# Shaping a minibinder against a 2'-5' RNA ligase family protein

Our starting design is a helical minibinder of 73 residues, set against a 2'-5' RNA ligase family protein from the Rhizobium/Agrobacterium group.

Target sequence: MTLPPIIVTAHAAPDDMAYFDQMRRKHFPPHRNFLNAHITLFHHLPGRVFGEASGVAQEVVAQTQPFTAEVSGVRHLGGGVAFEIMSLELETLRANLFRAFGSWPGPQDRQKFKPHITVQNKVEKASADALYEALRTGAEPRHITILGIDLWDYLGGPWGHRAFLPFPQ

Starting design: SVEKELKKLAKEFNELISKVEKGEGDKIELLTQAHDVLFKIEALKNANPGNKEVDAALERLIGEMNEVYDIDQ

The predicted pose of the binder on its target:
């Protein structure tokens, strides 16, 4: 009787994410690509706390204004590649949510927060090496606007959307 | 002992992850149980500050969870 765990992501403007979605469609194995490009804030909150988690997240979101984040590094994942995100505002949002969630985040989400956008995973090392070199030497910094957060159910590969919590404008 | 308990927990984690990789059982239940084992190892770390074997094991198993857990796909 285990409810799906809750995933929390930052919600970037769809037009700003289009490039990363295209990269993901190109480089992620199609039979394993269930998701659009995304920015994970929490991998696993207990499914039973959805109502409470939504409530405390809404309070944090209500105190946050839209902000721009810089996407400008490339990380090798071993079996893929991700872009790194540099944003003090995103780090602050994540820290405020972490505090508000209390004891719900587990050891996975207590690791140092290193926000990123995965565009390739689950491929052979040679393919990951090739993409990593191409992006490391050729990719230009991009800016994305963060407009809120999304809550999802983890469904064993695919995610089920539960809520969008927008920042006030 | 701390080492005996750590070996027990690490074995339990590895068995859960092995089932996930083989497609055996309920994936959400197995990953939730694996996450619960990480909480137990973290409790062991907090009860035994400075124990490098426990610290290293927790870091390694979190890494294995990240590799198997589909969230960053």

The binder's second helix runs from the target's T2, Y154 and G156 past H44 to P107 and R110. Its third helix meets the target around Q108 and at K122. A tail follows, resting Y69 among the target's H43, H44 and Y154, and I71 against the target's I7, Y154 and W159.

Every structure and outcome here is a computed prediction, with no laboratory measurement behind it. Each candidate makes two changes to the binder and is compared with the reference, the best design so far.

## E29→S and E42→I

What's the verdict on E29→S with E42→I, both in the second helix? Unfavourable, with weaker predicted binding.

Position 29 only grazes the target's T2, as either residue. E42 lies against the target's P107 and forms a salt bridge with R110, whereas isoleucine keeps only the proline contact. Losing touch with the arginine is the likelier cost, though the paired changes prevent certainty.

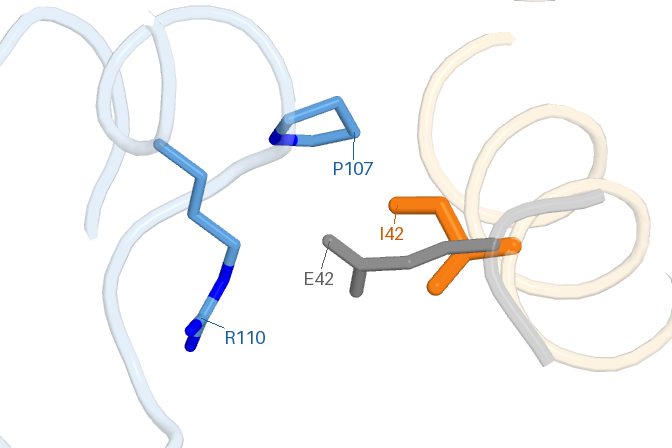
E42→I beside the target's P107 and R110, with the old side chain in gray, the new one in orange and target residues in blue. Throughout, dashed lines are the polar contacts of just the one model drawn; the text goes by what most predictions agree on, which may be fewer bonds.

## K27→A and E42→K

Should we expect K27→A with E42→K to keep, gain or lose binding? It is likely to lose a great deal.

The model cannot place this candidate reliably, so we can reason only from the old contacts. Alanine lacks the amino group with which K27 hydrogen-bonds to the backbone of the target's G156. Lysine at 42 would bring positive charge up to the target's R110. Either could be damaging.

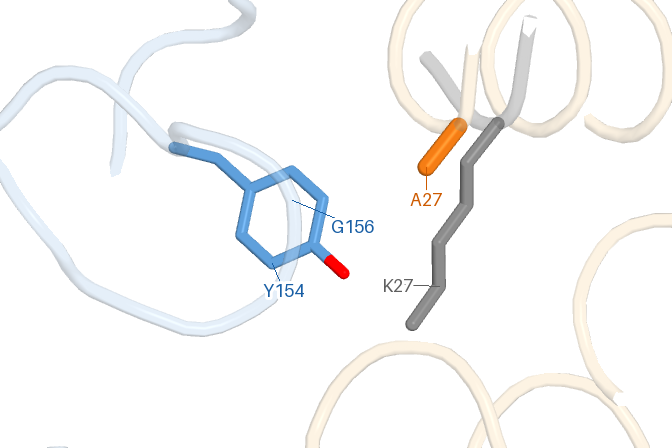
K27→A, shown with the target's Y154 and G156.

## I28→S and I71→E

In which direction do I28→S, in the second helix, and I71→E, in the tail, push binding? Downward, by prediction.

Serine trades contact with the target's L155 for a hydrogen bond to the backbone of Y154. Glutamate leaves the pocket formed by the target's I7, Y154 and W159, loses the backbone bond to H38, and merely brushes F28 and N121. A charge probably suits that greasy pocket poorly. The binder's K27 also loses its hydrogen bond.

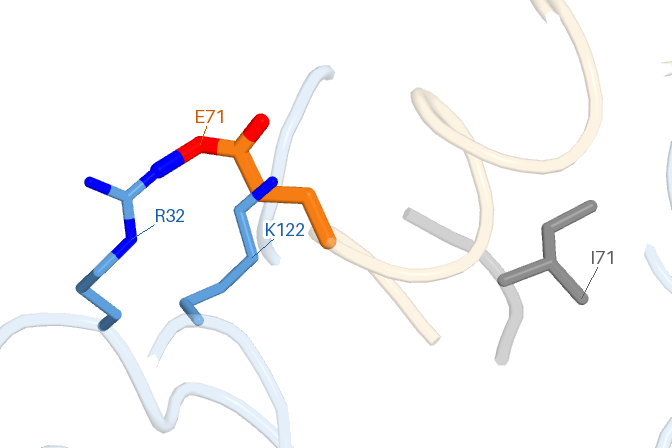
I71→E with the target's R32 and K122, the old binder overlaid on the new pose.

## E42→Q and E67→T

Is E42→Q with E67→T a gain or a loss? Seemingly a loss of modelled binding.

Threonine at 67, in the third helix, preserves the bond to the target's K122, which uses the binder's backbone. Glutamine at 42 resembles glutamate without its charge, and it stays on the target's P107 but parts from R110. Suspicion again falls on position 42.

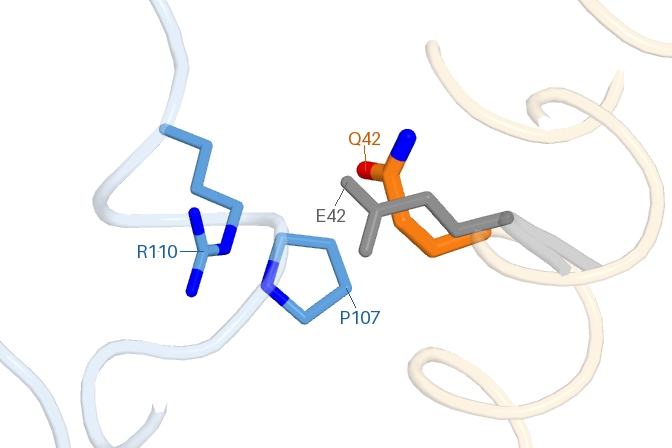
E42→Q near the target's P107 and R110.

## T32→V and Q73→N

What's the verdict on T32→V with Q73→N? Favourable: predicted binding improves.

Valine replaces threonine's hydroxyl with a methyl and adds the target's P5 to the existing T2 contact, a sensible match for a nonpolar ring. At the tail's tip, asparagine keeps the backbone bond to the target's R24, adds another to H38, touches F28 and hydrogen-bonds to N121. Either change could account for the gain, which comes despite the binder's Y69 leaving the target's H43. This candidate becomes the reference.

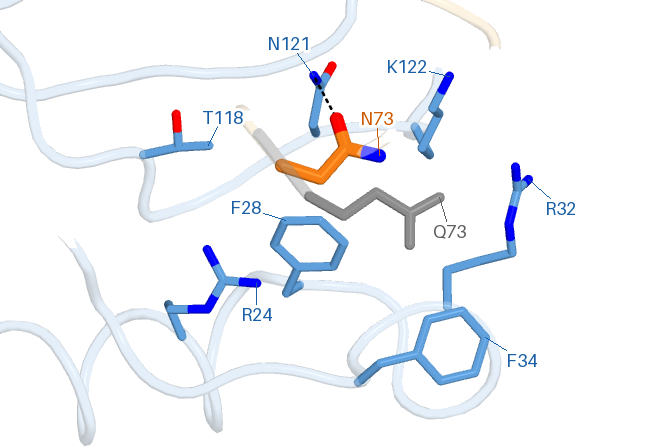
Q73→N among the target's R24, F28, R32, F34, T118, N121 and K122.

## H35→Q and N66→Q

Does H35→Q with N66→Q keep, gain or lose binding? It is expected to keep it.

Glutamine at 35, in the second helix, sits against the target's H44 as histidine did. At 66, in the third helix, a hydrogen bond to the target's Q108 becomes simple contact, while the binder's D70 picks up the target's Y154. These small trades may cancel, and the reference stays.

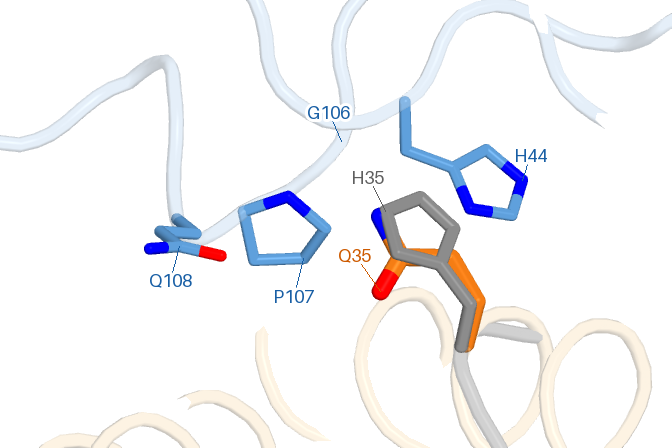
H35→Q with the target's H44, G106, P107 and Q108.

## L31→F and D72→P

Which way do L31→F and D72→P move binding? The prediction points downward.

Phenylalanine, in the second helix, meets the target's Y154 as leucine did. In the tail, D72 hydrogen-bonds to the target's H43 and, through its backbone, to T118. Proline has neither a carboxylate nor a backbone NH, and it lands by the target's R32 and F34. The neighbouring I71 loses the target's I7, H38 and H43, so a disturbed tail is a plausible cause.

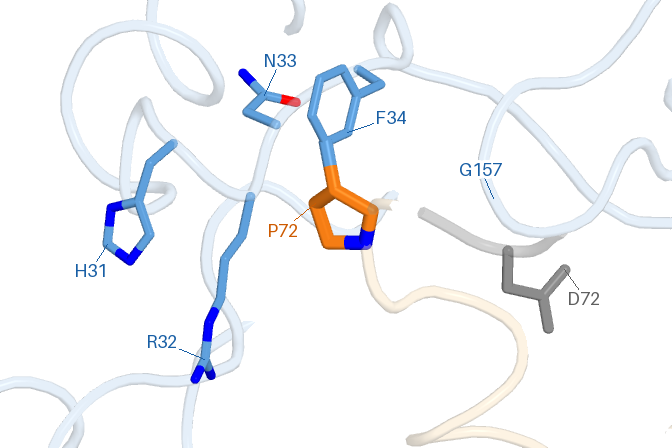
D72→P with the target's H31, R32, N33, F34 and G157, the old binder overlaid on the new pose.

## V32→L and N73→D

Would you call V32→L with N73→D a gain or a loss? Seemingly neither; the prediction is a wash.

Yet the pose shifts. Leucine keeps the target's T2 but loses P5. Aspartate abandons the asparagine's partners for a salt bridge with the target's R32 and contact with F34. The binder's I71 loses part of its hold, while Y69 reaches the target's I7 and W159. The new arrangement apparently compensates, but neither change is kept.

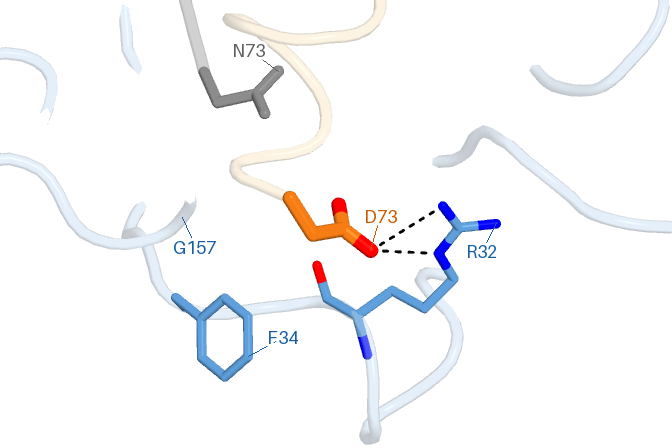
N73→D with the target's R32, F34 and G157, the old binder overlaid on the new pose.

## V32→T and I71→H

What's the verdict on V32→T with I71→H? Unfavourable, with binding computed to weaken.

Restoring threonine gives up the target's P5. Histidine, more polar and flatter than isoleucine, leaves the pocket for the target's R32, and the binder's D72 loses its bonds to the target's H43 and T118. Position 71 probably needs an aliphatic side chain, although the reversion at 32 may contribute.

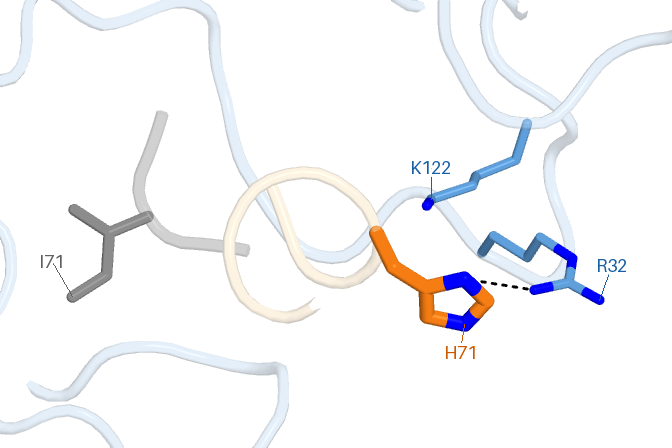
I71→H with the target's R32 and K122, the old binder overlaid on the new pose.

## H35→N and I71→V

Will H35→N with I71→V keep, gain or lose binding? It is predicted to gain.

Asparagine maintains contact with the target's H44. Valine, one carbon smaller than isoleucine, still touches the target's I7, T40, H43, Y154 and W159 and keeps the backbone bond to H38. The binder's Y69 moves its hydrogen bond from the target's H44 to the backbone of H43, while N73 gives up its bond to the target's H38. The tail may settle more comfortably, but we cannot divide the credit. Both changes enter the reference.

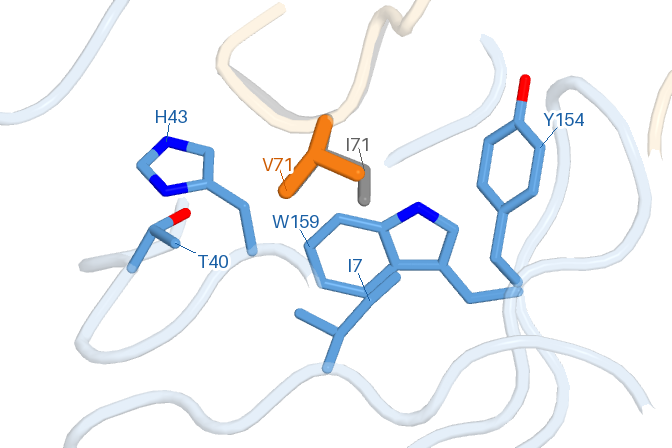
I71→V amid the target's I7, T40, H43, Y154 and W159.

## E42→L and I62→L

Where do E42→L and I62→L push binding? Nowhere much; the prediction stays put.

Leucine at 62, in the third helix, keeps the target's P107, Q108 and Q111. Leucine at 42 cannot form a salt bridge, yet it lies against both P107 and R110 of the target, as isoleucine and glutamine did not. Perhaps contact with the arginine can stand in for charge pairing. The reference is unchanged.

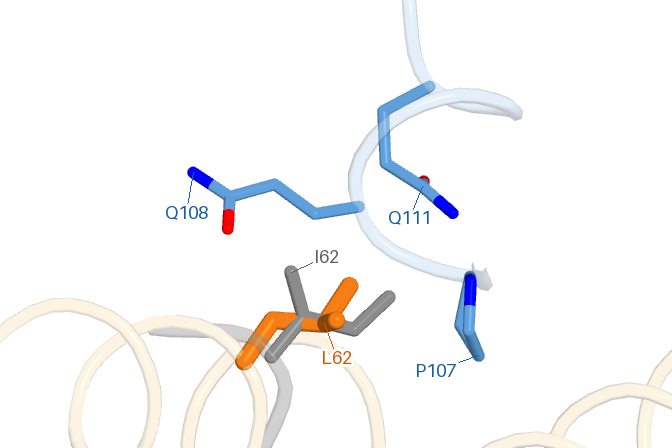
I62→L beside the target's P107, Q108 and Q111.

## L31→Q and E42→I

Is L31→Q with E42→I a gain or a loss? Seemingly a large loss in predicted binding.

Isoleucine again misses the target's R110. Glutamine still meets the target's Y154, but sets a polar amide where leucine offered hydrocarbon. The binder's D70 loses its hydrogen bond to that tyrosine, and Y69 slips off the target's H44. Trouble at two separate sites may explain the size of the drop.

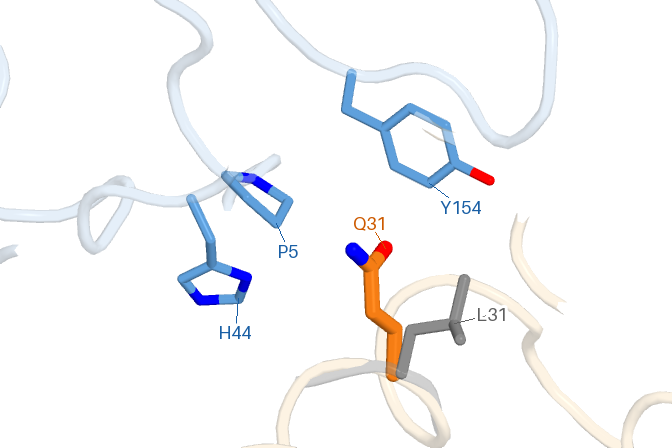
L31→Q with the target's P5, H44 and Y154.

## F39→E and V71→P

What's the verdict on F39→E with V71→P? Unfavourable: modelled binding weakens.

Glutamate at 39, in the second helix, keeps the target's P107, loses G106 and gains a salt bridge with R110. Proline at 71 makes no consistent contact, and the binder's Y69 and D70 lose their bonds to the target's H43 and Y154. Proline is nonpolar, but its constrained backbone and missing NH probably keep it from taking valine's place.

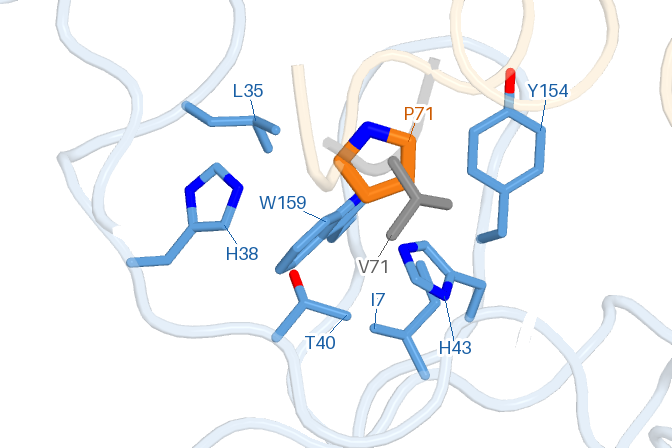
V71→P with the target's I7, L35, H38, T40, H43, Y154 and W159.

## K27→I and V32→L

Do we expect K27→I with V32→L to keep, gain or lose binding? It is likely to lose some.

This time leucine retains the target's T2 and P5. Isoleucine at 27, however, cannot reproduce lysine's hydrogen bond to the target's G156 and only skims it and Y154. The binder's I28 and D70 also part from the target's Y154. Position 27 is the stronger suspect.

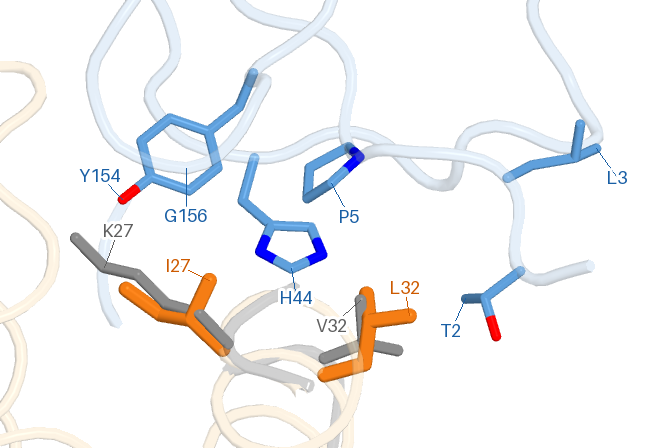
V32→L and K27→I with the target's T2, L3, P5, H44, Y154 and G156.

## E29→Y and N73→Q

In which direction do E29→Y and N73→Q push binding? Neither way, by prediction.

Tyrosine makes firmer contact with the target's T2. Glutamine, the original residue at 73, keeps the target's R24, F28 and N121 and adds H38 and K122, while the binder's E67 loses a salt bridge to that lysine. The added contacts bring no net benefit, and the reference stands.

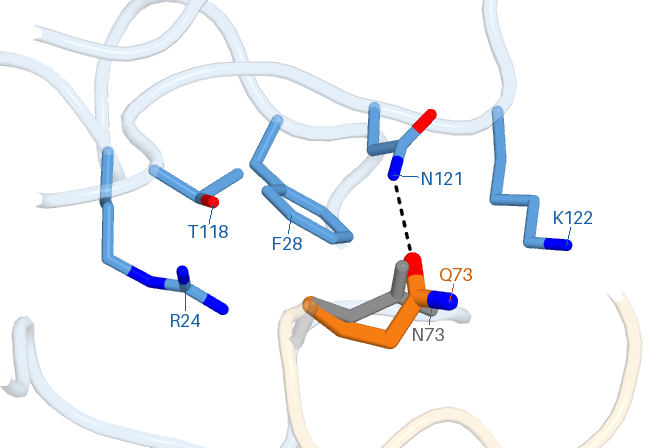
N73→Q among the target's R24, F28, T118, N121 and K122.

## What this target wants from a binder

The best design carries T32→V, H35→N, I71→V and Q73→N. Its predicted binding is far better than the start's, and its interface is modelled with confidence.

Final design: SVEKELKKLAKEFNELISKVEKGEGDKIELLVQANDVLFKIEALKNANPGNKEVDAALERLIGEMNEVYDVDN

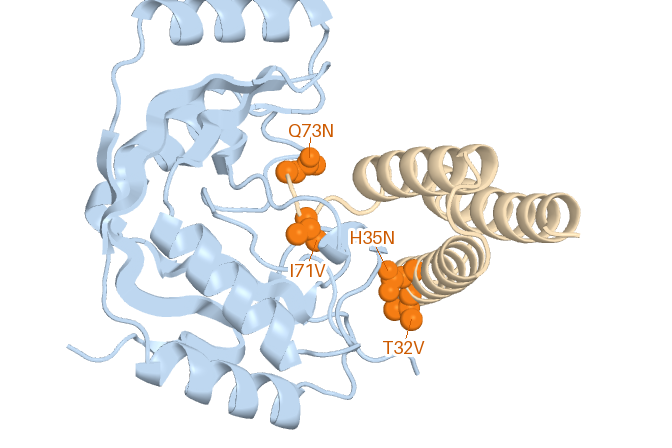
The whole final complex, with the target pale blue, the binder pale orange and side chains that differ from the start as orange spheres.

Because changes came in pairs, the preferences at each position remain inferences. In the tail, the predictions favor valine or isoleucine at 71, tucked against the target's I7, Y154 and W159. Around it, Y69, D70 and D72 supply hydrogen bonds to the target's H43, Y154 and T118, and either asparagine or glutamine serves at 73.

Along the helices, they favor lysine at 27 for the backbone of the target's G156, leucine at 31 against Y154, and valine at 32 beside P5. Asparagine suits position 35, next to the target's H44. The binder's L38, F39 and I62 provide a nonpolar surface for the target's P107, and position 42 does best when it reaches R110, as glutamate and leucine do.

The predictions discourage glutamate, histidine or proline at 71, proline at 72, a polar residue at 31 and removing the lysine at 27. At 42, they argue against positive charge and against side chains that lose touch with the target's arginine.